An acidic surface interspersed with hydrophobic side chains poses a mixed chemical problem: a binder must cover the nonpolar groups while finding partners for the carboxylates and backbone groups that it shields from water. The target here, an HMA domain-containing protein from Clostridium, presented such a site across a helix and neighboring strands. The binder was a nanobody (VHH).

Target sequence: MKAVLKVCDMVTYKDVSNIRNAISNNEGVLACQIRPENKEVEIVYDTYFIDIDDIVASIEDKGYTVI

Starting nanobody: EVQLLESGGGEVQPGGSLRLSCAASGFTLSDHSMSWYRQAPGKQREWVSTIKADGTTRYAESVKGRFTISRDNAKNTLYLQMSSLRAEDTAVYYCAALFLIPIPGVPNEIEVTAYWGQGTLVTVKP

Co-folded model of the target and the binder:
């Protein structure tokens, strides 16, 4: 499964790193690509292990808001 | 048209209780992950609580044991029961609905987006 989401308060390269780490620490995440210029995050994940709500929760737990 | 309308905010003493409501229209609330966020003056918006479509709930550590998220599917309304309120809970509280939108012509790919209410102010007096 592939999901595209936006994190509009991702501004610095440190924000990019924090968000990538938060996503990648979840079991079932296969790939994560971030396009900071568009505030976009693309995630490939295995729905057997994780759903998109859990991935969104990991981003929110780091203090970022998904739009 | 998707709309979310928060209500129930107000002024309360420390240790007090409030119940926030979020009336949803234009979609079936129970088919979506629904969340509460809050924003204190001068601070970033922070996540408070989520109820998933399947009824599973999650809470930020700062509110666990004090706040309860729930929904009434017949009224298409989301609730946040707040108890043991503290000064640091003072914020504008927002209701949000998470939408998973299939991308036309691209199998197994979705866009994740959110709809937001306008917010309701909660003030906990010092």
């Amino acid at each position: 499964m592939k999901a595209v989401l936006k994190v509009c308060d991702m501004v610095t390269y440190k924000d990019v790193s924090n968000i990538r780490n938060a996503i990648s620490n979840n079991e079932g995440v296969l790939a994560c690509q971030i396009r900071p210029e568009n505030k976009e995050v693309e995630i490939v994940y295995d729905t057997y292990f994780i759903d998109i709500d859990d991935i969104v929760a990991s981003i929110e737990d780091k203090g970022y808001t998904v739009i | 048209e998707v709309q979310l309308l928060e209500s129930g905010g107000g002024e309360v003493q420390p240790g007090g209780s409030l119940r926030l409501s979020c009336a949803a229209s234009g979609f079936t609330l129970s088919d979506h992950s629904m969340s509460w966020y809050r924003q204190a003056p001068g601070k970033q918006r922070e996540w408070v609580s989520t109820i998933k479509a399947d009824g599973t709930t999650r809470y930020a550590e700062s509110v666990k044991g004090r706040f309860t998220i729930s929904r009434d599917n017949a009224k298409n309304t989301l609730y946040l029961q707040m108890s043991s309120l503290r000064a640091e809970d003072t914020a504008v509280y927002y209701c949000a609905a998470l939408f998973l939108i299939p991308i036309p012509g691209v199998p197994n790919e979705i866009e994740v987006t959110a709809y937001w209410g306008q917010g309701t102010l909660v003030t906990v007096k010092p």

All structures were predicted, and every binding outcome was computed from them rather than measured. Each mutant was compared with the parent sequence, the best design at that point. Numbering is sequential along each chain, and residues belong to the binder unless marked as the target's.

## Mutant 1: K52Y+A114V

K52 in CDR2 formed salt bridges with target D51 and D54 and touched target D53, while A114 in CDR3 rested on target I67. Placed in the parent sequence, these changes shifted predicted binding very unfavorably. No reliable pose emerged. Losing the positive charge was a plausible cause, although neither change was isolated.

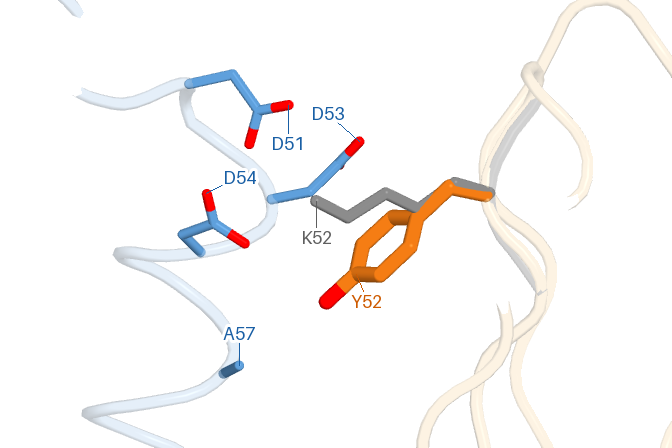
K52Y overlaid on the parent pose near target D51, D53 and D54, with the old side chain gray, the new one orange and target residues blue. In every panel, a dashed line is a polar contact in that particular model; only those that persist from model to model count as bonds in the text.

## Mutant 2: V112Y

V112 in CDR3 shared a backbone hydrogen bond with target V4 and lay against target L5 and I52. Upon V112Y, the complex was predicted to form far less readily. Its geometry was uncertain, but tyrosine was probably too large for the space.

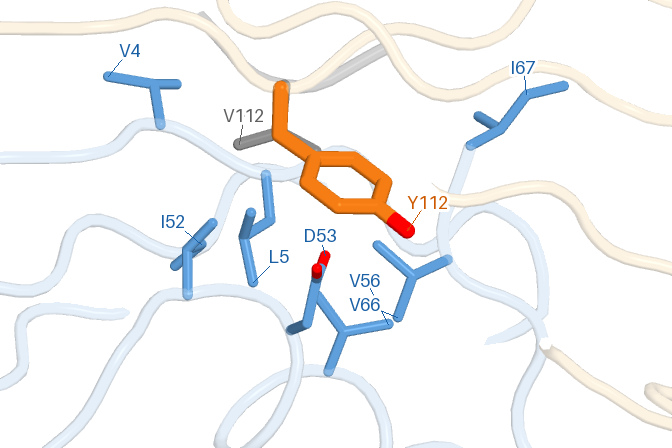
V112Y near target V4, L5, I52 and V56.

## Mutant 3: N108I+I110P

In CDR3, N108 paired with the backbone of target K2; I110 paired with target K2 and V4 and touched target A3. This mutant was predicted to bind far more weakly than the parent sequence. It could not be placed reliably. Proline lacks the amide hydrogen used in strand pairing, though either change could have been responsible.

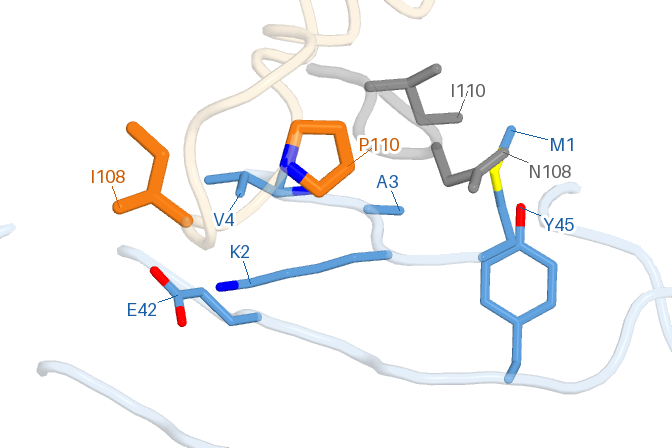
N108I+I110P overlaid on the parent pose near target M1, K2, A3 and V4.

## Mutant 4: I110W

I110 lay along the target strand with its side chain on target A3. I110W shifted predicted binding very unfavorably. No dependable pose remained, possibly because the bulky indole could not fit beside the paired backbones.

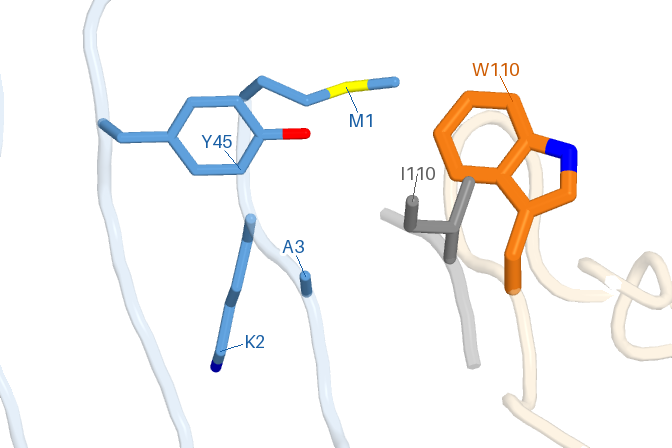
I110W near target M1, K2, A3 and Y45.

## Mutant 5: R58W

R58 in CDR2 leaned on A57 of the target helix. Upon R58W, the modelled complex formed far less readily. The new contacts were uncertain, but a flexible cation presumably suited this acidic helix better than a rigid, neutral ring system.

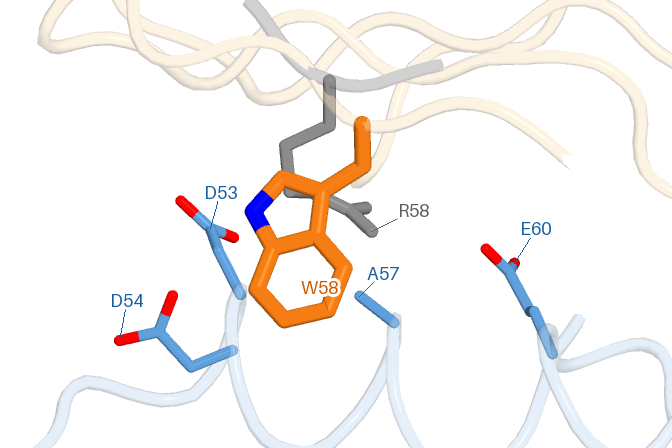
R58W near target D53, D54, A57 and E60.

## Mutant 6: I110D

I110 supplied nonpolar contact with target A3. The I110D mutant was expected to bind far more weakly than the parent sequence. No trustworthy pose was found; burying a carboxylate in place of a hydrocarbon was probably costly.

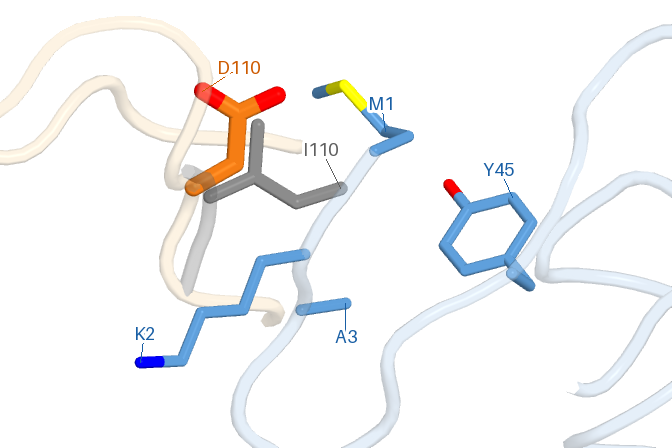
I110D near target M1, K2, A3 and Y45.

## Mutant 7: L100Y+V112G

L100 in CDR3 touched target I52, and V112 touched target L5 and I52. Together, the changes left predicted binding about where it was, and they were not kept. Y100 retained the contact with target I52 and hydrogen-bonded to target D53, while G112 kept only the backbone pairing. W47 and T50 gained hydrogen bonds to target E60. These gains may have offset the lost valine packing.

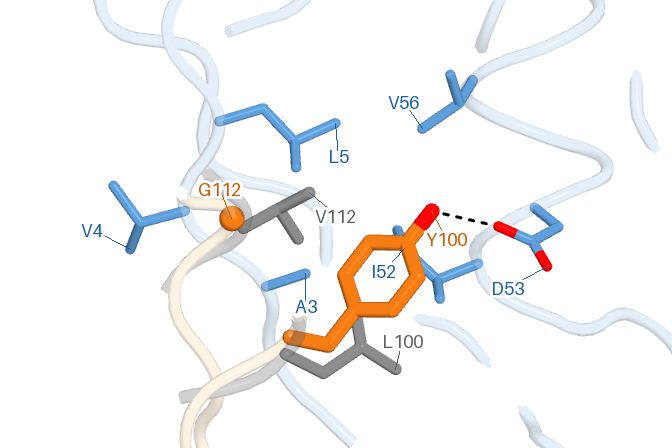
L100Y+V112G near target V4, L5, I52 and D53.

## Mutant 8: E111R

E111 in CDR3 only grazed target V4. Upon E111R, the complex was predicted to form far more readily, and this mutant became the parent sequence. R111 formed a salt bridge with target E40, and framework Y37 gained contact with target T65. The charge reversal probably replaced repulsion with attraction.

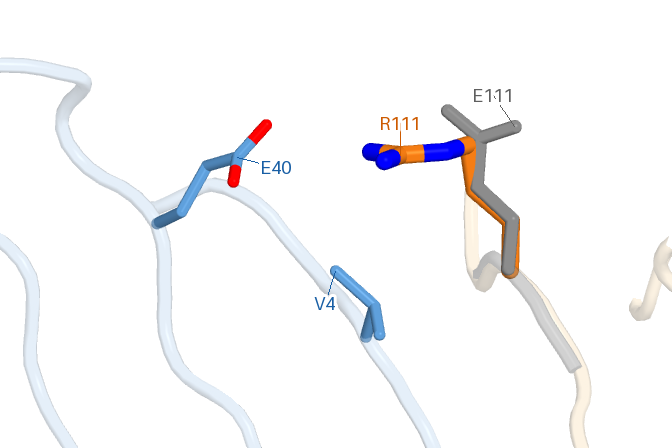
E111R near target V4 and E40.

## Mutant 9: L98V

L98 in CDR3 lightly brushed target D53, V56 and V66. The L98V mutant was predicted to bind far more weakly than the parent sequence. V98 had no persistent target contact, and Y37 lost its packing against target E60. Such small differences did not explain so large an effect.

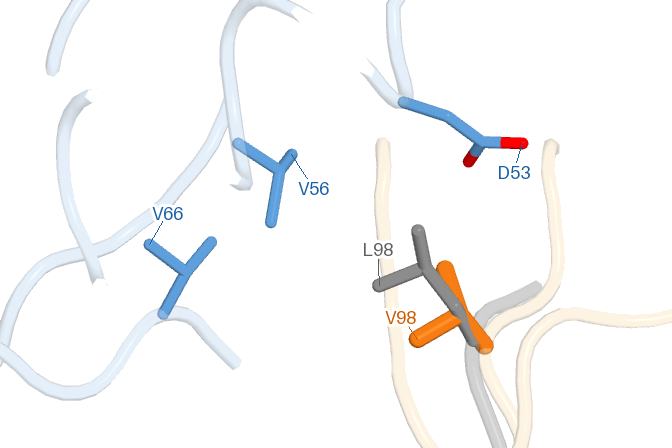
L98V near target D53, V56 and V66.

## Mutant 10: N108I

N108 now touched target M1 as well as pairing with target K2. N108I alone shifted predicted binding very unfavorably. The pose became unreliable, perhaps because the branched, nonpolar side chain disfavored the loop shape needed for pairing.

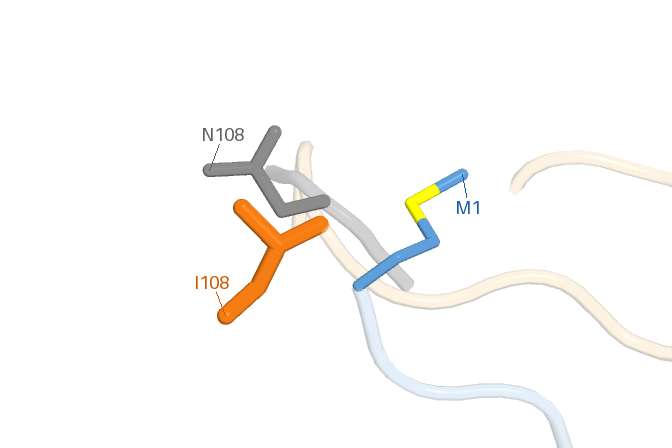
N108I near target M1.

## Mutant 11: R58K+I110V

In this parent, R58 touched target A57, hydrogen-bonded to its backbone and formed salt bridges with target E60 and D61. I110 contacted target M1 and A3. Upon R58K+I110V, the modelled complex formed far less readily. V110 preserved the old contacts, but K58 switched to target D54. Contacts also rearranged elsewhere, with V112 leaving target I52. The lysine may have displaced the interface, although the changes were not separated.

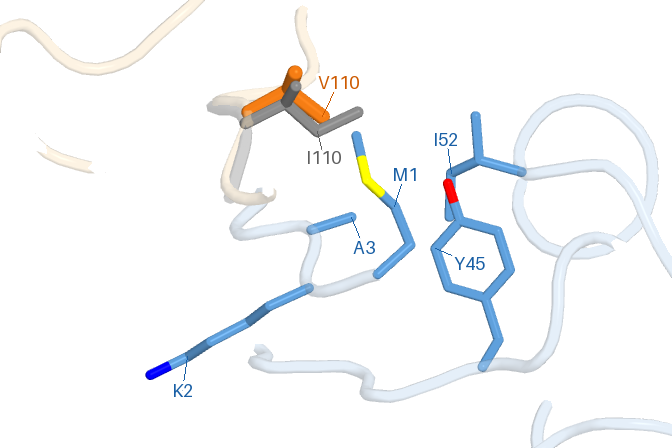
I110V near target M1, K2, A3 and I52.

## Mutant 12: V106S

V106 in CDR3 had no lasting contact with the target. The V106S mutant was predicted to bind about as strongly as the parent sequence, which was retained. S106 likewise found no steady partner, consistent with a position outside the interface.

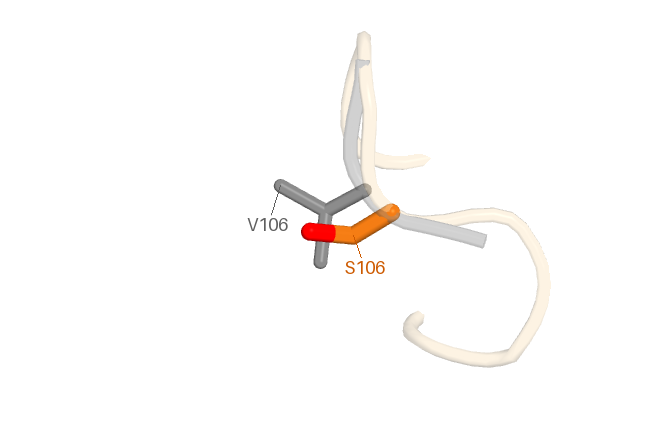
V106S, with no target residue close enough to be drawn.

## Mutant 13: I110Y

I110 sat against target M1 and A3. I110Y shifted predicted binding unfavorably. Y110 kept the backbone pairing and the contact with target M1 but left target A3, and S33 in CDR1 lost its hydrogen bond to target D53. An aromatic ring again seemed to fit less well than isoleucine.

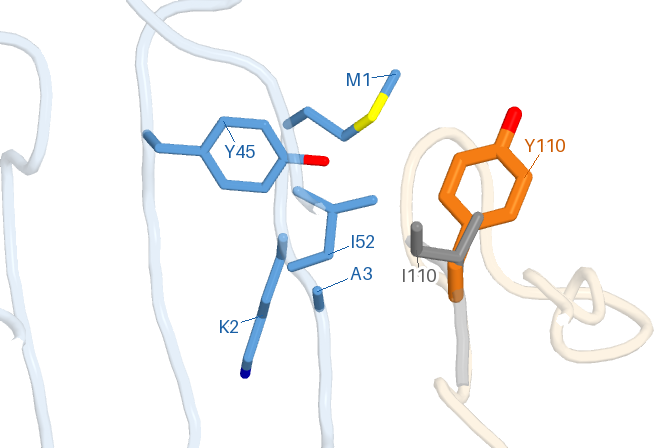
I110Y near target M1, K2, A3 and Y45.

## Mutant 14: V106S+A114K

V106 had no steady target partner, and A114 only skimmed target V66 and I67. Upon V106S+A114K, the complex was predicted to form more readily, and both changes were carried forward. K114 formed a salt bridge with target E60, lay against target V66 and hydrogen-bonded to its backbone, while R58 released target A57 and E60. Because V106S alone had been neutral and S106 still lacked a partner, the lysine probably supplied the gain.

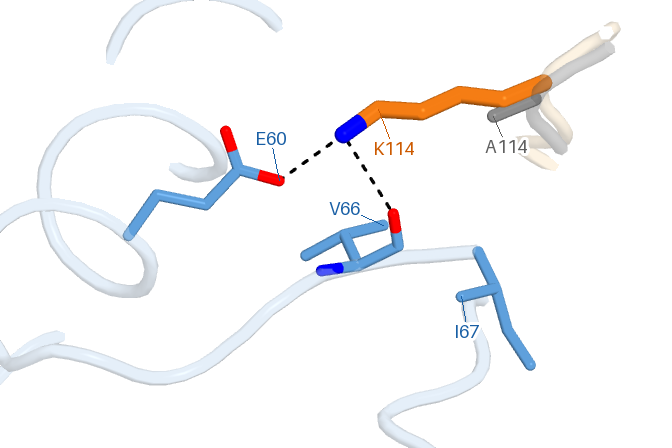
A114K near target E60, V66 and I67.

## Mutant 15: R58E+I110M

R58 now formed a salt bridge with target D61, and I110 touched target A3. This mutant was expected to bind more weakly than the parent sequence. E58 approached the like-charged target D54, M110 kept only the backbone pairing, and K52 lost contact with target D51 and D53. Repulsion and poorer packing may both have contributed.

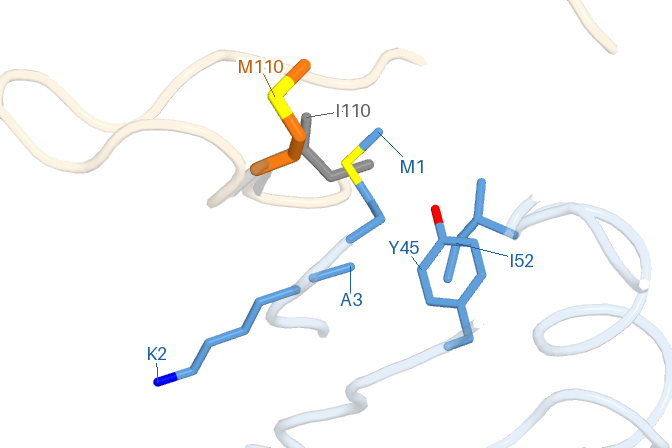
I110M near target M1, K2, A3 and Y45.

## Mutant 16: V112Y

V112 still paired with target V4 and rested on target L5 and I52. Placed in the updated parent sequence, V112Y shifted predicted binding very unfavorably. Y112 kept those contacts and reached target V56 and V66, while K52 lost its contact with target D53. The added contacts did not account for the outcome, which may have reflected crowding.

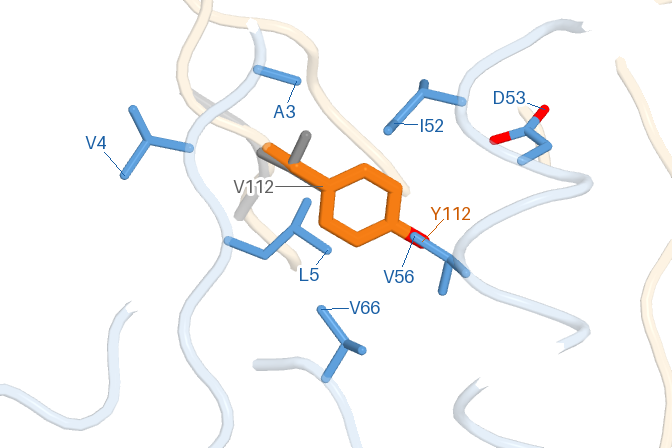
V112Y near target L5, I52, V56 and V66.

## Mutant 17: N108S+E109R

N108 paired with the backbone of target K2, and its CDR3 neighbor E109 formed a salt bridge with that lysine. Upon N108S+E109R, the modelled complex formed less readily. S108 kept the pairing; R109 still touched target K2 but bridged to target E42 instead. The new ion pair may have been a poor substitute, though the serine could also have mattered.

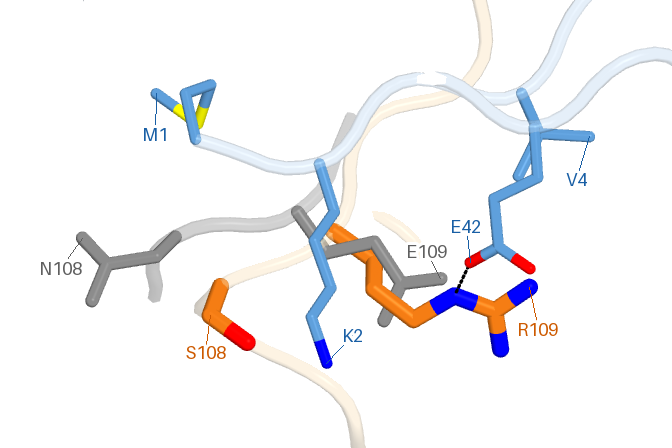
N108S+E109R near target M1, K2, V4 and E42.

## Mutant 18: L98D

L98 made only glancing contact with target D53. The L98D mutant was predicted to bind far more weakly than the parent sequence. D98 lay near target D53, and E109 near target E42, suggesting repulsion that new packing by W47 and R58 could not offset. Since neutral valine also fared badly, leucine may additionally have supported the loop's shape.

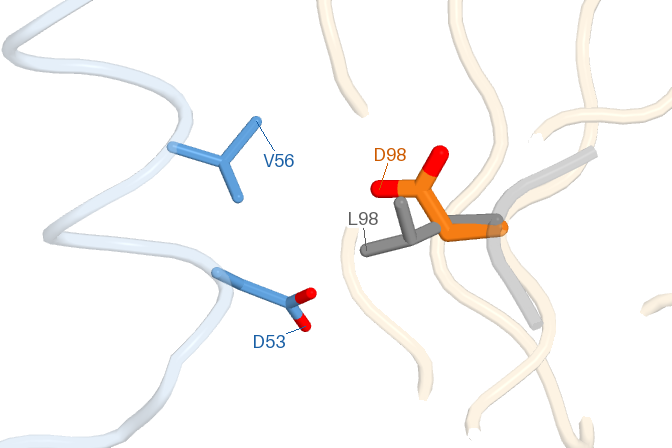
L98D near target D53 and V56.

## Final design and preferences of the site

The best design was mutant 14, carrying V106S+E111R+A114K, with predicted binding far better than that of the starting nanobody.

Final sequence: EVQLLESGGGEVQPGGSLRLSCAASGFTLSDHSMSWYRQAPGKQREWVSTIKADGTTRYAESVKGRFTISRDNAKNTLYLQMSSLRAEDTAVYYCAALFLIPIPGSPNEIRVTKYWGQGTLVTVKP

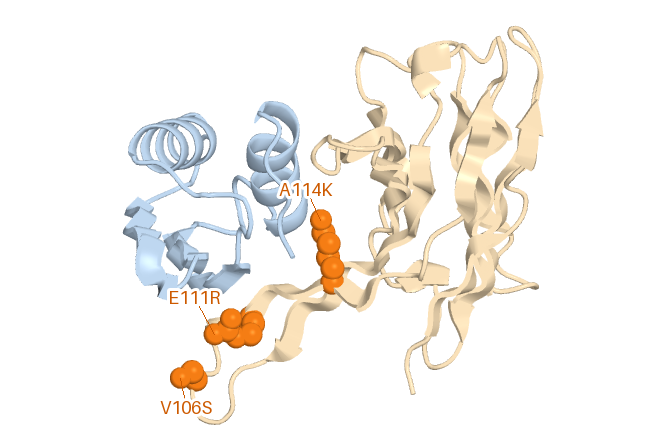
The final complex, with the target pale blue, the binder pale orange and side chains that differ from the start as orange spheres.

The predictions favored a CDR3 whose backbone, at positions 108, 110 and 112, paired with target K2 and V4. Asparagine suited 108, while the aliphatic I110, V112 and L100 covered target A3, L5 and I52. Leucine was preferred at 98 despite its sparse contacts. S33 and Y37 supplied hydrogen bonds to target D53 and E60.

Around this core, the predictions favored cations within reach of target acids: K52 for D51 and D54, R58 for D61, R111 for E40 and K114 for E60. Charge matching was local, since the acidic E109 partnered target K2. They disfavored aromatics at 58, 110 and 112, isoleucine at 108, valine at 98, and acids at 98, 110 and probably 58.